# Designing an antibody Fv against a Corallincola META domain-containing protein

The target is a META domain-containing protein from Corallincola: MKENKMQRHGKKRAWCVLAFITLWPLIGCAPSDQLTPRYSLVGEWIVTSMEGTDLVTNTPITFRFAPDETIAGTGGCNQFSGAYFVENDALRFGQFMVTAMNCKKAQNAQEKHFFANMGLVNQFELAGDTLLLISGDSDIVITAKAMN

The starting Fv, with its heavy chain (HC) and light chain (LC) each numbered sequentially: VH: EVQLQESGPSLVKPSQTLSLTCSVTGDSVTRYIWSWIRKFPGNKLEYMGYIETNGDTDYHPSLKSRISITRDTSKNQYYLQLNSVTTEDTATYYCARLLPYYWGQGTSVTVSS VL: DIVLTQSPATLSVTPGDSVSLSCRASQSISVSLHWYQQKSHESPRLLIKYGRIKASGIPSRFSGSGSGTDFTLSINSVETEDFGMYFCQQTRSSPFTFGGGTKLEIK

Predicted complex (target, then binder):
């Protein structure tokens, strides 16, 4: 048993919420996990390109990574949801639950490519407001931009 | 294995346009993000900009009025153009893939009369 | 622009020494800090990405730590091939920026 003393004041810059001072003696601080690779994914994203097809006009593909390790969004036709798992910059998705709507041929084809690409993801990269979803072959399969 | 090689002039006169080529092997210029970075005398690095898989570009604000990054998919090359150069543009220029993980060997460019 | 300040500017050591190089950001960059090594007459090499993830093929003596504004590159038991320049880079916000570098040299 070695206590990693590097866990002393080590980068836990919690921001305390002042709103609780008037009602309780103890102030909750923001979790230090907000300074992690996984938390950098949290938020809403819009796809700007993906492998295998051009995007269909006025058929946005969007998704949200939630802090509770769930992802939800639309592939342009159907809504989808599932789990996501992060270790460092490794990223994978659980099996998605997808609604069963049928749209126009182009929208259906785009969505099929989107889900196929999501199934290949095993890593992510972040550069400014750009998210890269990367396959096991080190290819960018989806590029997205932050919406918020 | 991904390899990048810069080519272009080693000497450019002030007010001219600097044009550099990056030749890419082992990858496709349309399947990744490709960037230009330069190293000034005194070891200062500057990330100049990049071109995305869809052709969109992002440029350093101080260069935006005179920089252009383009590509030629048939040659598997991408390019830097820097207009209206001055002696302050003297640097070693690197092409690089993404953030960057792979760097070219660099090409030294002097801007001088 | 986010300014990265590296310290010290020069670090003179004997092989076998353990060292730490500092990179401080002018505002929070979360974990979006990367470390590069550049030896004389070579292109830069990625050592550490996202503050703490060691790049492929990098020796175990290299490690990274930190988040937010304060980042550290550690080299346990410096070897003769480790001498050269070390740069940090942030990719949290465009324009991406580099630190001024730390020169690691033989004492």
């Amino acid at each position: 048993m070695k206590e990693n003393k590097m866990q002393r004041h080590g980068k836990k810059r919690a921001w305390c919420v002042l709103a609780f001072i008037t009602l309780w003696p103890l102030i909750g601080c923001a979790p230090s996990d907000q300074l992690t690779p996984r938390y950098s994914l949290v938020g809403e994203w819009i796809v700007t390109s993906m492998e295998g097809t051009d995007l269909v006009t006025n058929t946005p593909i969007t998704f949200r990574f939630a802090p509770d390790e769930t992802i939800a969004g639309t592939g342009g036709c159907n809504q989808f949801s599932g789990a996501y798992f992060v270790e460092n910059d490794a990223l994978r998705f659980g099996q998605f639950m997808v609604t069963a709507m049928n749209c126009k041929k182009a929208q259906n084809a785009q969505e099929k490519h989107f889900f196929a690409n999501m199934g290949l993801v095993n890593q992510f990269e972040l550069a400014g407001d750009t998210l890269l979803l990367i396959s096991g072959d080190s290819d960018i399969v989806i590029t997205a931009k932050a919406m918020n | 294995e991904v390899q990048l090689q810069e080519s272009g002039p080693s000497l450019v006169k002030p007010s001219q346009t600097l044009s550099l080529t990056c030749s890419v092997t082992g990858d496709s210029v349309t399947r990744y993000i490709w960037s230009w970075i330069r190293k000034f005398p005194g070891n200062k690095l500057e990330y100049m900009g990049y071109i995305e898989t869809n052709g969109d570009t992002d440029y350093h604000p101080s260069l935006k009025s005179r920089i252009s990054i383009t590509r030629d998919t048939s040659k598997n090359q991408y390019y830097l153009q820097l207009n209206s150069v001055t002696t302050e543009d003297t640097a070693t220029y690197y092409c690089a893939r993404l953030l960057p993980y792979y760097w070219g060997q660099g090409t030294s460019v002097t801007v001088s009369s | 622009d986010i300014v990265l300040t590296q310290s010290p500017a020069t670090l003179s050591v004997t092989p076998g020494d353990s060292v730490s190089l500092s990179c401080r950001a002018s505002q929070s960059i979360s974990v979006s800090l990367h470390w590069y090594q550049q030896k004389s007459h070579e292109s830069p090499r990625l050592l550490i990405k996202y503050g703490r993830i060691k790049a492929s093929g990098i020796p175990s003596r290299f490690s990274g730590s930190g988040s937010g504004t304060d980042f550290t590159l550690s080299i346990n038991s410096v070897e003769t091939e480790d001498f050269g320049m070390y740069f940090c880079q942030q990719t949290r916000s465009s324009p991406f920026t580099f630190g001024g570098g730390t020169k690691l040299e033989i004492k």

Every structure and binding outcome here is computed rather than measured.

## The light-chain loops

Problem: How would you describe the impact on binding of LC F96W, in CDR-L3?

Solution: Strongly negative, by prediction. LC F96 rests against target A127 and G128, and with tryptophan no reliable pose emerges. These small residues let a ring lie close to the target backbone, perhaps leaving no room for a larger one. The starting Fv remains the working design.

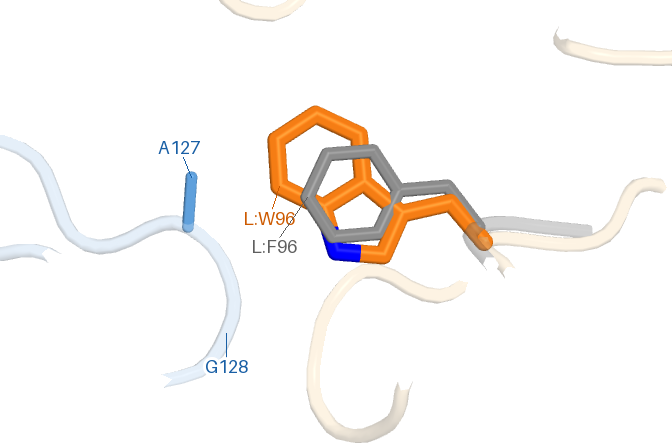
LC F96W is overlaid on the earlier pose beside target A127 and G128, with the old side chain gray, the new one orange and target residues blue. Here and below, any dashes link polar atoms that lie close in one sampled model; the text counts only contacts that most of the models share.

Problem: If the working design acquires LC V31T, I53M and F96Y, which way does binding move?

Solution: Sharply downward, by prediction, so none is kept. LC V31 in CDR-L1 meets target L35, T36 and P37, while LC I53 in CDR-L2 meets target N88 and D89. The variant cannot be placed with confidence. Enlarging LC F96 is again a suspect, but any of the three mutations could be responsible.

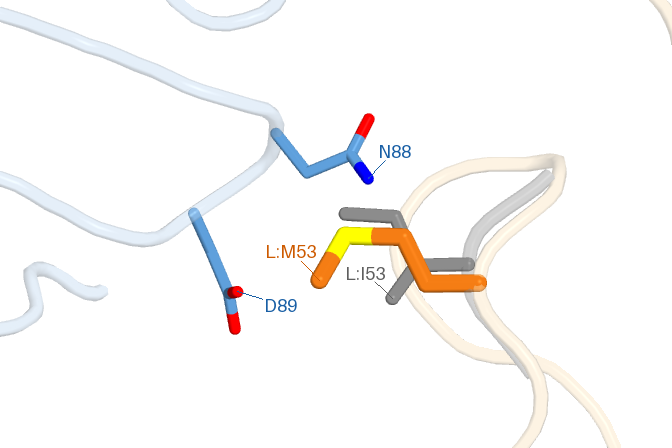
LC I53M is overlaid on the earlier pose near target N88 and D89.

## CDR-H1, CDR-L1 and their neighbours

Problem: Does HC R31K, in CDR-H1, leave binding intact?

Solution: Yes, and predicted binding improves, so the mutation is kept. Arginine forms salt bridges with target E51 and D139. Lysine retains the E51 bridge, lies against D139 and adds a backbone-to-backbone hydrogen bond with target I140.

Nearby, HC Y32 and T53 lose hydrogen bonds to target S138 and S49 but settle against I134 and I140, respectively. HC N54 now meets target S49, and LC I53 leaves target D89. The smaller charged group may let the loop seat better.

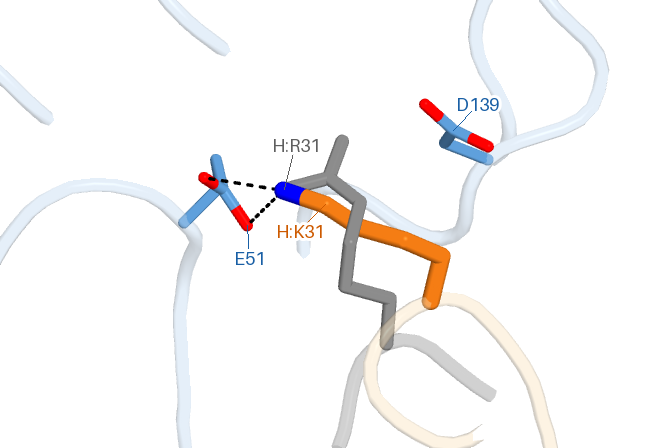
HC R31K is shown with target E51 and D139.

Problem: What is the impact of HC Y32Q together with LC S30D and V31S?

Solution: Positive, by prediction, and all three carry forward. HC Y32 lies against target I134, S138 and I140, whereas glutamine hydrogen-bonds to the S138 backbone. LC position 30 stays at the fringe, near target S40, and LC S31 only grazes target L35 and T36, where valine packed. The new hydrogen bond may outweigh the lost packing, but this step does not separate the mutations.

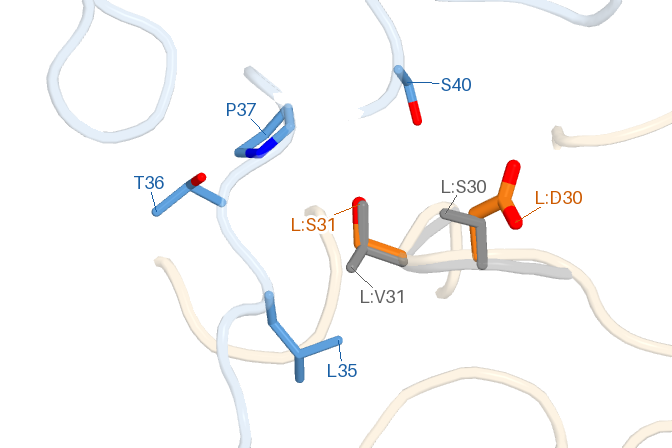
LC V31S and S30D appear near target L35, T36, P37 and S40, with the old binder overlaid on the new pose.

Problem: Suppose the working design gains HC K31G and, in CDR-H2, HC N54K. Where does binding go?

Solution: It is predicted to fall steeply, and the pair is dropped. Glycine cannot replace the salt bridge from HC K31 to target E51, and lysine puts a long, charged side chain where HC N54 meets target S49. Either could hurt, and there is no dependable pose to decide between them.

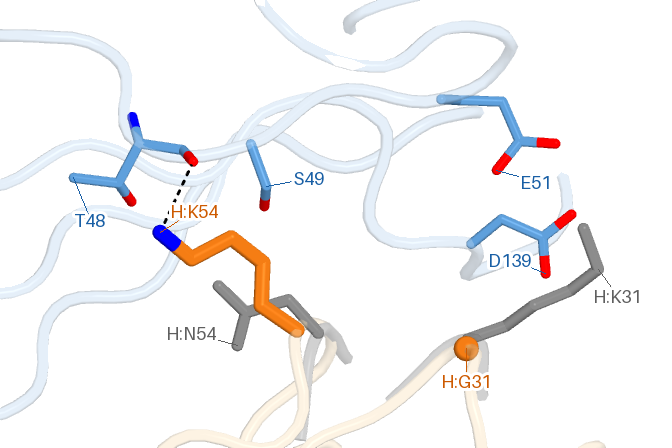
HC N54K and K31G are shown with target T48, S49, E51 and D139.

Problem: Does binding hold up under HC L98I, in CDR-H3, plus LC S31V?

Solution: No, predicted binding weakens, so neither is kept. The restored valine sits against target L35 and P37, while HC I98 loses leucine's faint contact with target L132 and I140. The pose shifts, and HC L99 meets target L132. Isoleucine's branching near the backbone may disturb CDR-H3, though the valine could also contribute.

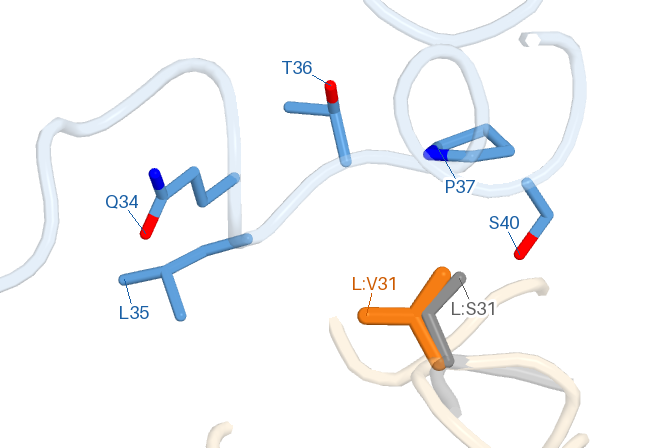
LC S31V is shown with target Q34, L35, T36, P37 and S40.

## Loops around target E125, G128 and K145

Problem: How would you describe the effect of HC E52T with LC R52S, each in its chain's second CDR?

Solution: Strongly negative, as modelled, and the working design stands. HC E52 forms a salt bridge with target K145, and LC R52 leans on target L35. Neither shorter, neutral replacement holds a steady contact. Losing the charge pair is a plausible cause, as is losing the packing.

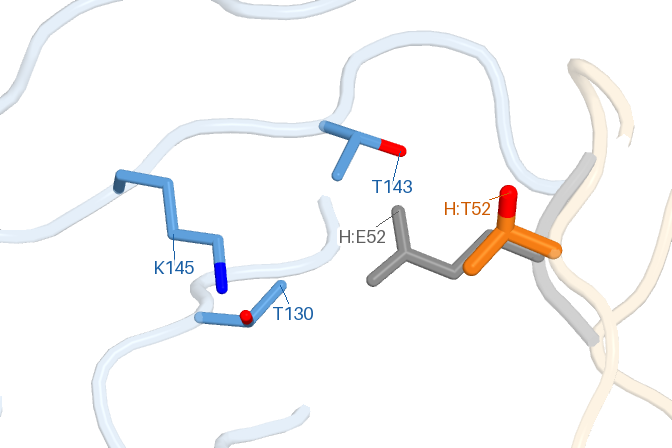
HC E52T is shown with target T130, T143 and K145.

Problem: With HC R97N, LC T91H and LC R92N in the third CDRs, which direction does binding take?

Solution: Downward, by prediction, so all are discarded. LC H91 keeps threonine's backbone hydrogen bond with target G128 and adds contact with A127, as does HC L98. The arginines only brushed the target, HC R97 at S138 and LC R92 at G128 and D129. The cost may lie elsewhere: target E125 loses both its salt bridge with LC K49 and its hydrogen bond with LC Y50.

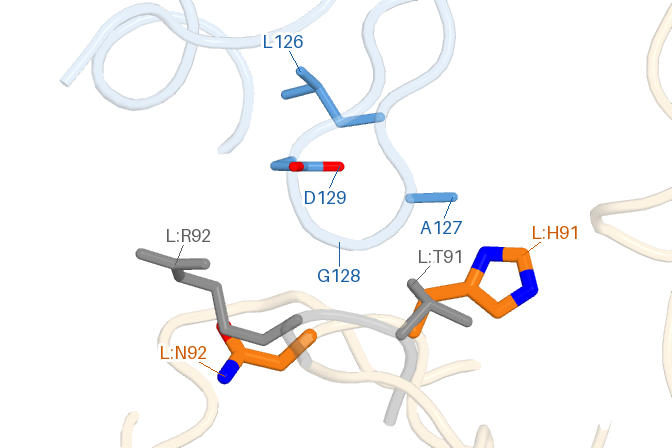
LC T91H and R92N are shown with target L126, A127, G128 and D129.

Problem: Does LC S32R, in CDR-L1, leave binding intact?

Solution: Yes, predicted binding is essentially untouched, and the mutation is not adopted at this step. Serine makes no lasting contact, whereas arginine reaches target L126 and hydrogen-bonds to the G128 backbone. The cost of ordering and desolvating a long, charged side chain may cancel those gains.

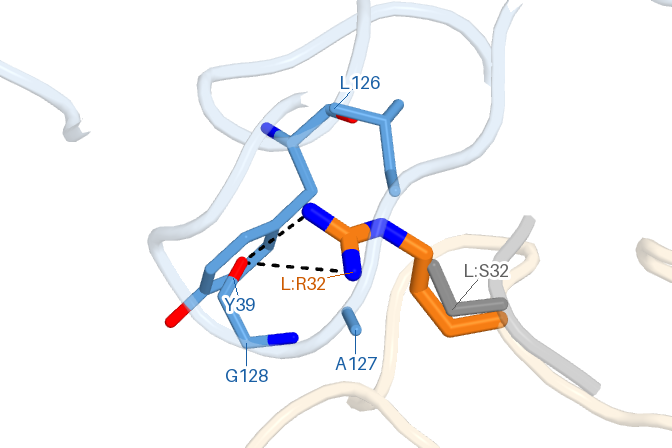
LC S32R is shown with target Y39, L126, A127 and G128.

Problem: What effect do HC N54L, HC R97H and LC R92Y have together?

Solution: A strongly negative one is predicted, and none is retained. Leucine removes a polar group beside target S49, and the two peripheral arginines give way to rings. Their positive charge may suit the acidic target loops holding D129 and D139, but without a trustworthy pose the cause is unresolved.

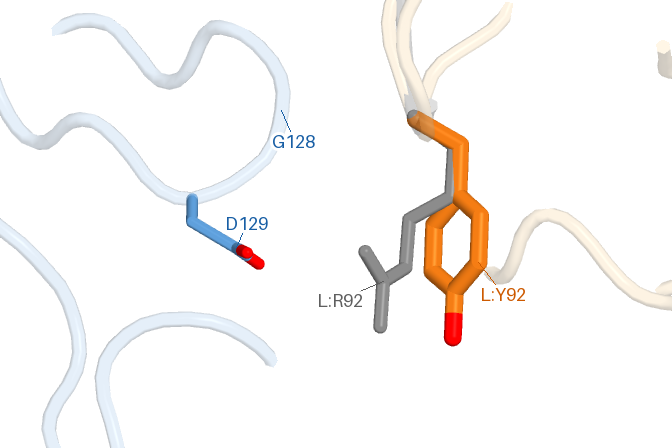
LC R92Y is overlaid on the earlier pose beside target G128 and D129.

Problem: If CDR-L2 acquires LC Y50I, which way does binding move?

Solution: Downward, as modelled, so tyrosine stays. LC Y50 rests on target P37 and E125 and hydrogen-bonds to E125 and the L126 backbone. Isoleucine, with no hydroxyl to offer, meets target Y39 instead. The pose shifts and HC K31 loses contact with target D139, suggesting that this tyrosine helps orient the whole Fv.

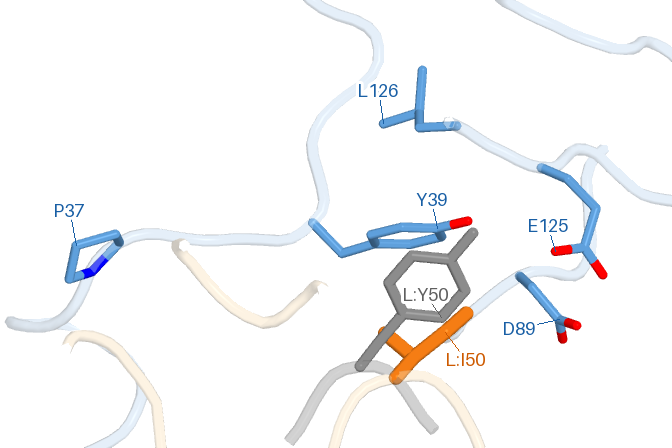
LC Y50I is shown with target P37, Y39, D89, E125 and L126.

## Loops around target I140 and L126

Problem: Is binding preserved with HC T53P, N54D and R97K?

Solution: No, it is predicted to suffer greatly, and the set is dropped. The three positions keep their respective contacts with target I140, S49 and, faintly, S138, while HC K31 loses target D139. The contacts hardly explain so large a fall. Proline may strain CDR-H2, or aspartate may be unwelcome near an acidic surface.

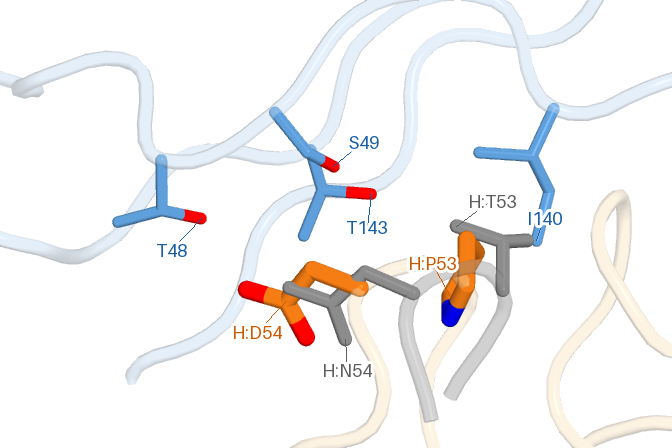
HC T53P and N54D are shown with target T48, S49, I140 and T143.

Problem: How would you describe the impact of HC I33F, in CDR-H1, with LC S32R?

Solution: Positive, by prediction, and both join the working design. HC I33 contacts only target L132, whereas phenylalanine spreads across T130, L132, I140 and T143. LC R32 again reaches target L126 and G128. Since LC S32R alone is neutral, the gain probably comes from the ring covering this largely strand-built surface, though it may depend on having both.

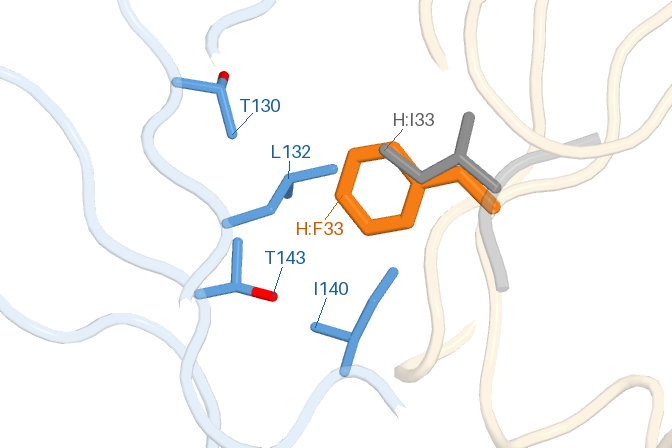
HC I33F is shown with target T130, L132, I140 and T143.

Problem: Suppose the working design takes on HC E52T, LC D30S and LC R32N. Where does binding go?

Solution: Downward, by prediction, so none is kept. The salt bridge to target K145 disappears again. LC N32 only skims target L126 and loses the hydrogen bond to G128, while LC position 30 remains marginal. Both steps containing HC E52T fare poorly, which implicates the bridge without isolating it.

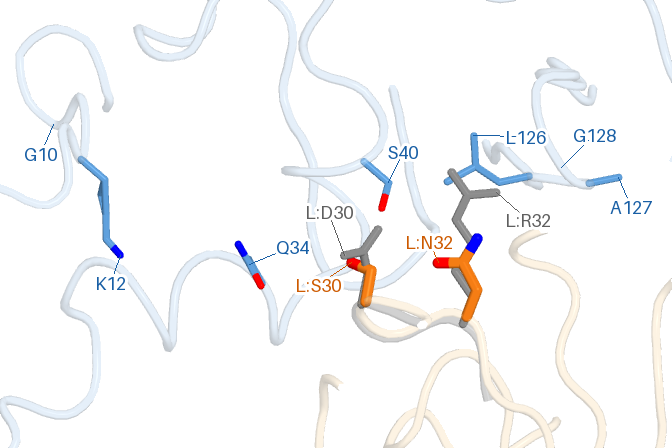
LC R32N and D30S are shown with target residues including Q34, S40, L126 and G128.

## The whole interface

The best design carries HC R31K, Y32Q and I33F with LC S30D, V31S and S32R. It has a confidently modelled interface and is predicted to bind far better than the starting Fv.

Its sequence: VH: EVQLQESGPSLVKPSQTLSLTCSVTGDSVTKQFWSWIRKFPGNKLEYMGYIETNGDTDYHPSLKSRISITRDTSKNQYYLQLNSVTTEDTATYYCARLLPYYWGQGTSVTVSS VL: DIVLTQSPATLSVTPGDSVSLSCRASQSIDSRLHWYQQKSHESPRLLIKYGRIKASGIPSRFSGSGSGTDFTLSINSVETEDFGMYFCQQTRSSPFTFGGGTKLEIK

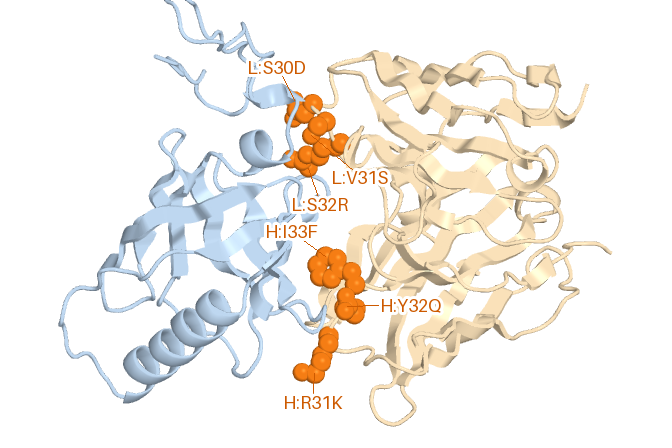
The final complex shows the target in pale blue and the binder in pale orange, with side chains that differ from the start as orange spheres.

On the heavy chain, the predictions favor lysine at HC 31 facing target E51, and phenylalanine at HC 33 over target L132 and I140. With less direct support, they favor glutamine at HC 32 bonding to the backbone of target S138, and an acid at HC 52 pairing with target K145.

On the light chain, they favor tyrosine at LC 50, which engages target E125 alongside framework LC K49, and phenylalanine at LC 96 against target A127 and G128. A small serine is accommodated at LC 31, and arginine at LC 32 adds contacts without a predicted gain of its own.

The predictions argue against a larger ring at LC 96 and against losing the hydrogen bonds of LC Y50. More tentatively, they disfavor removing the charges at HC 31 and 52, or replacing HC N54 and R97, all of which fare poorly but are tried only alongside other mutations.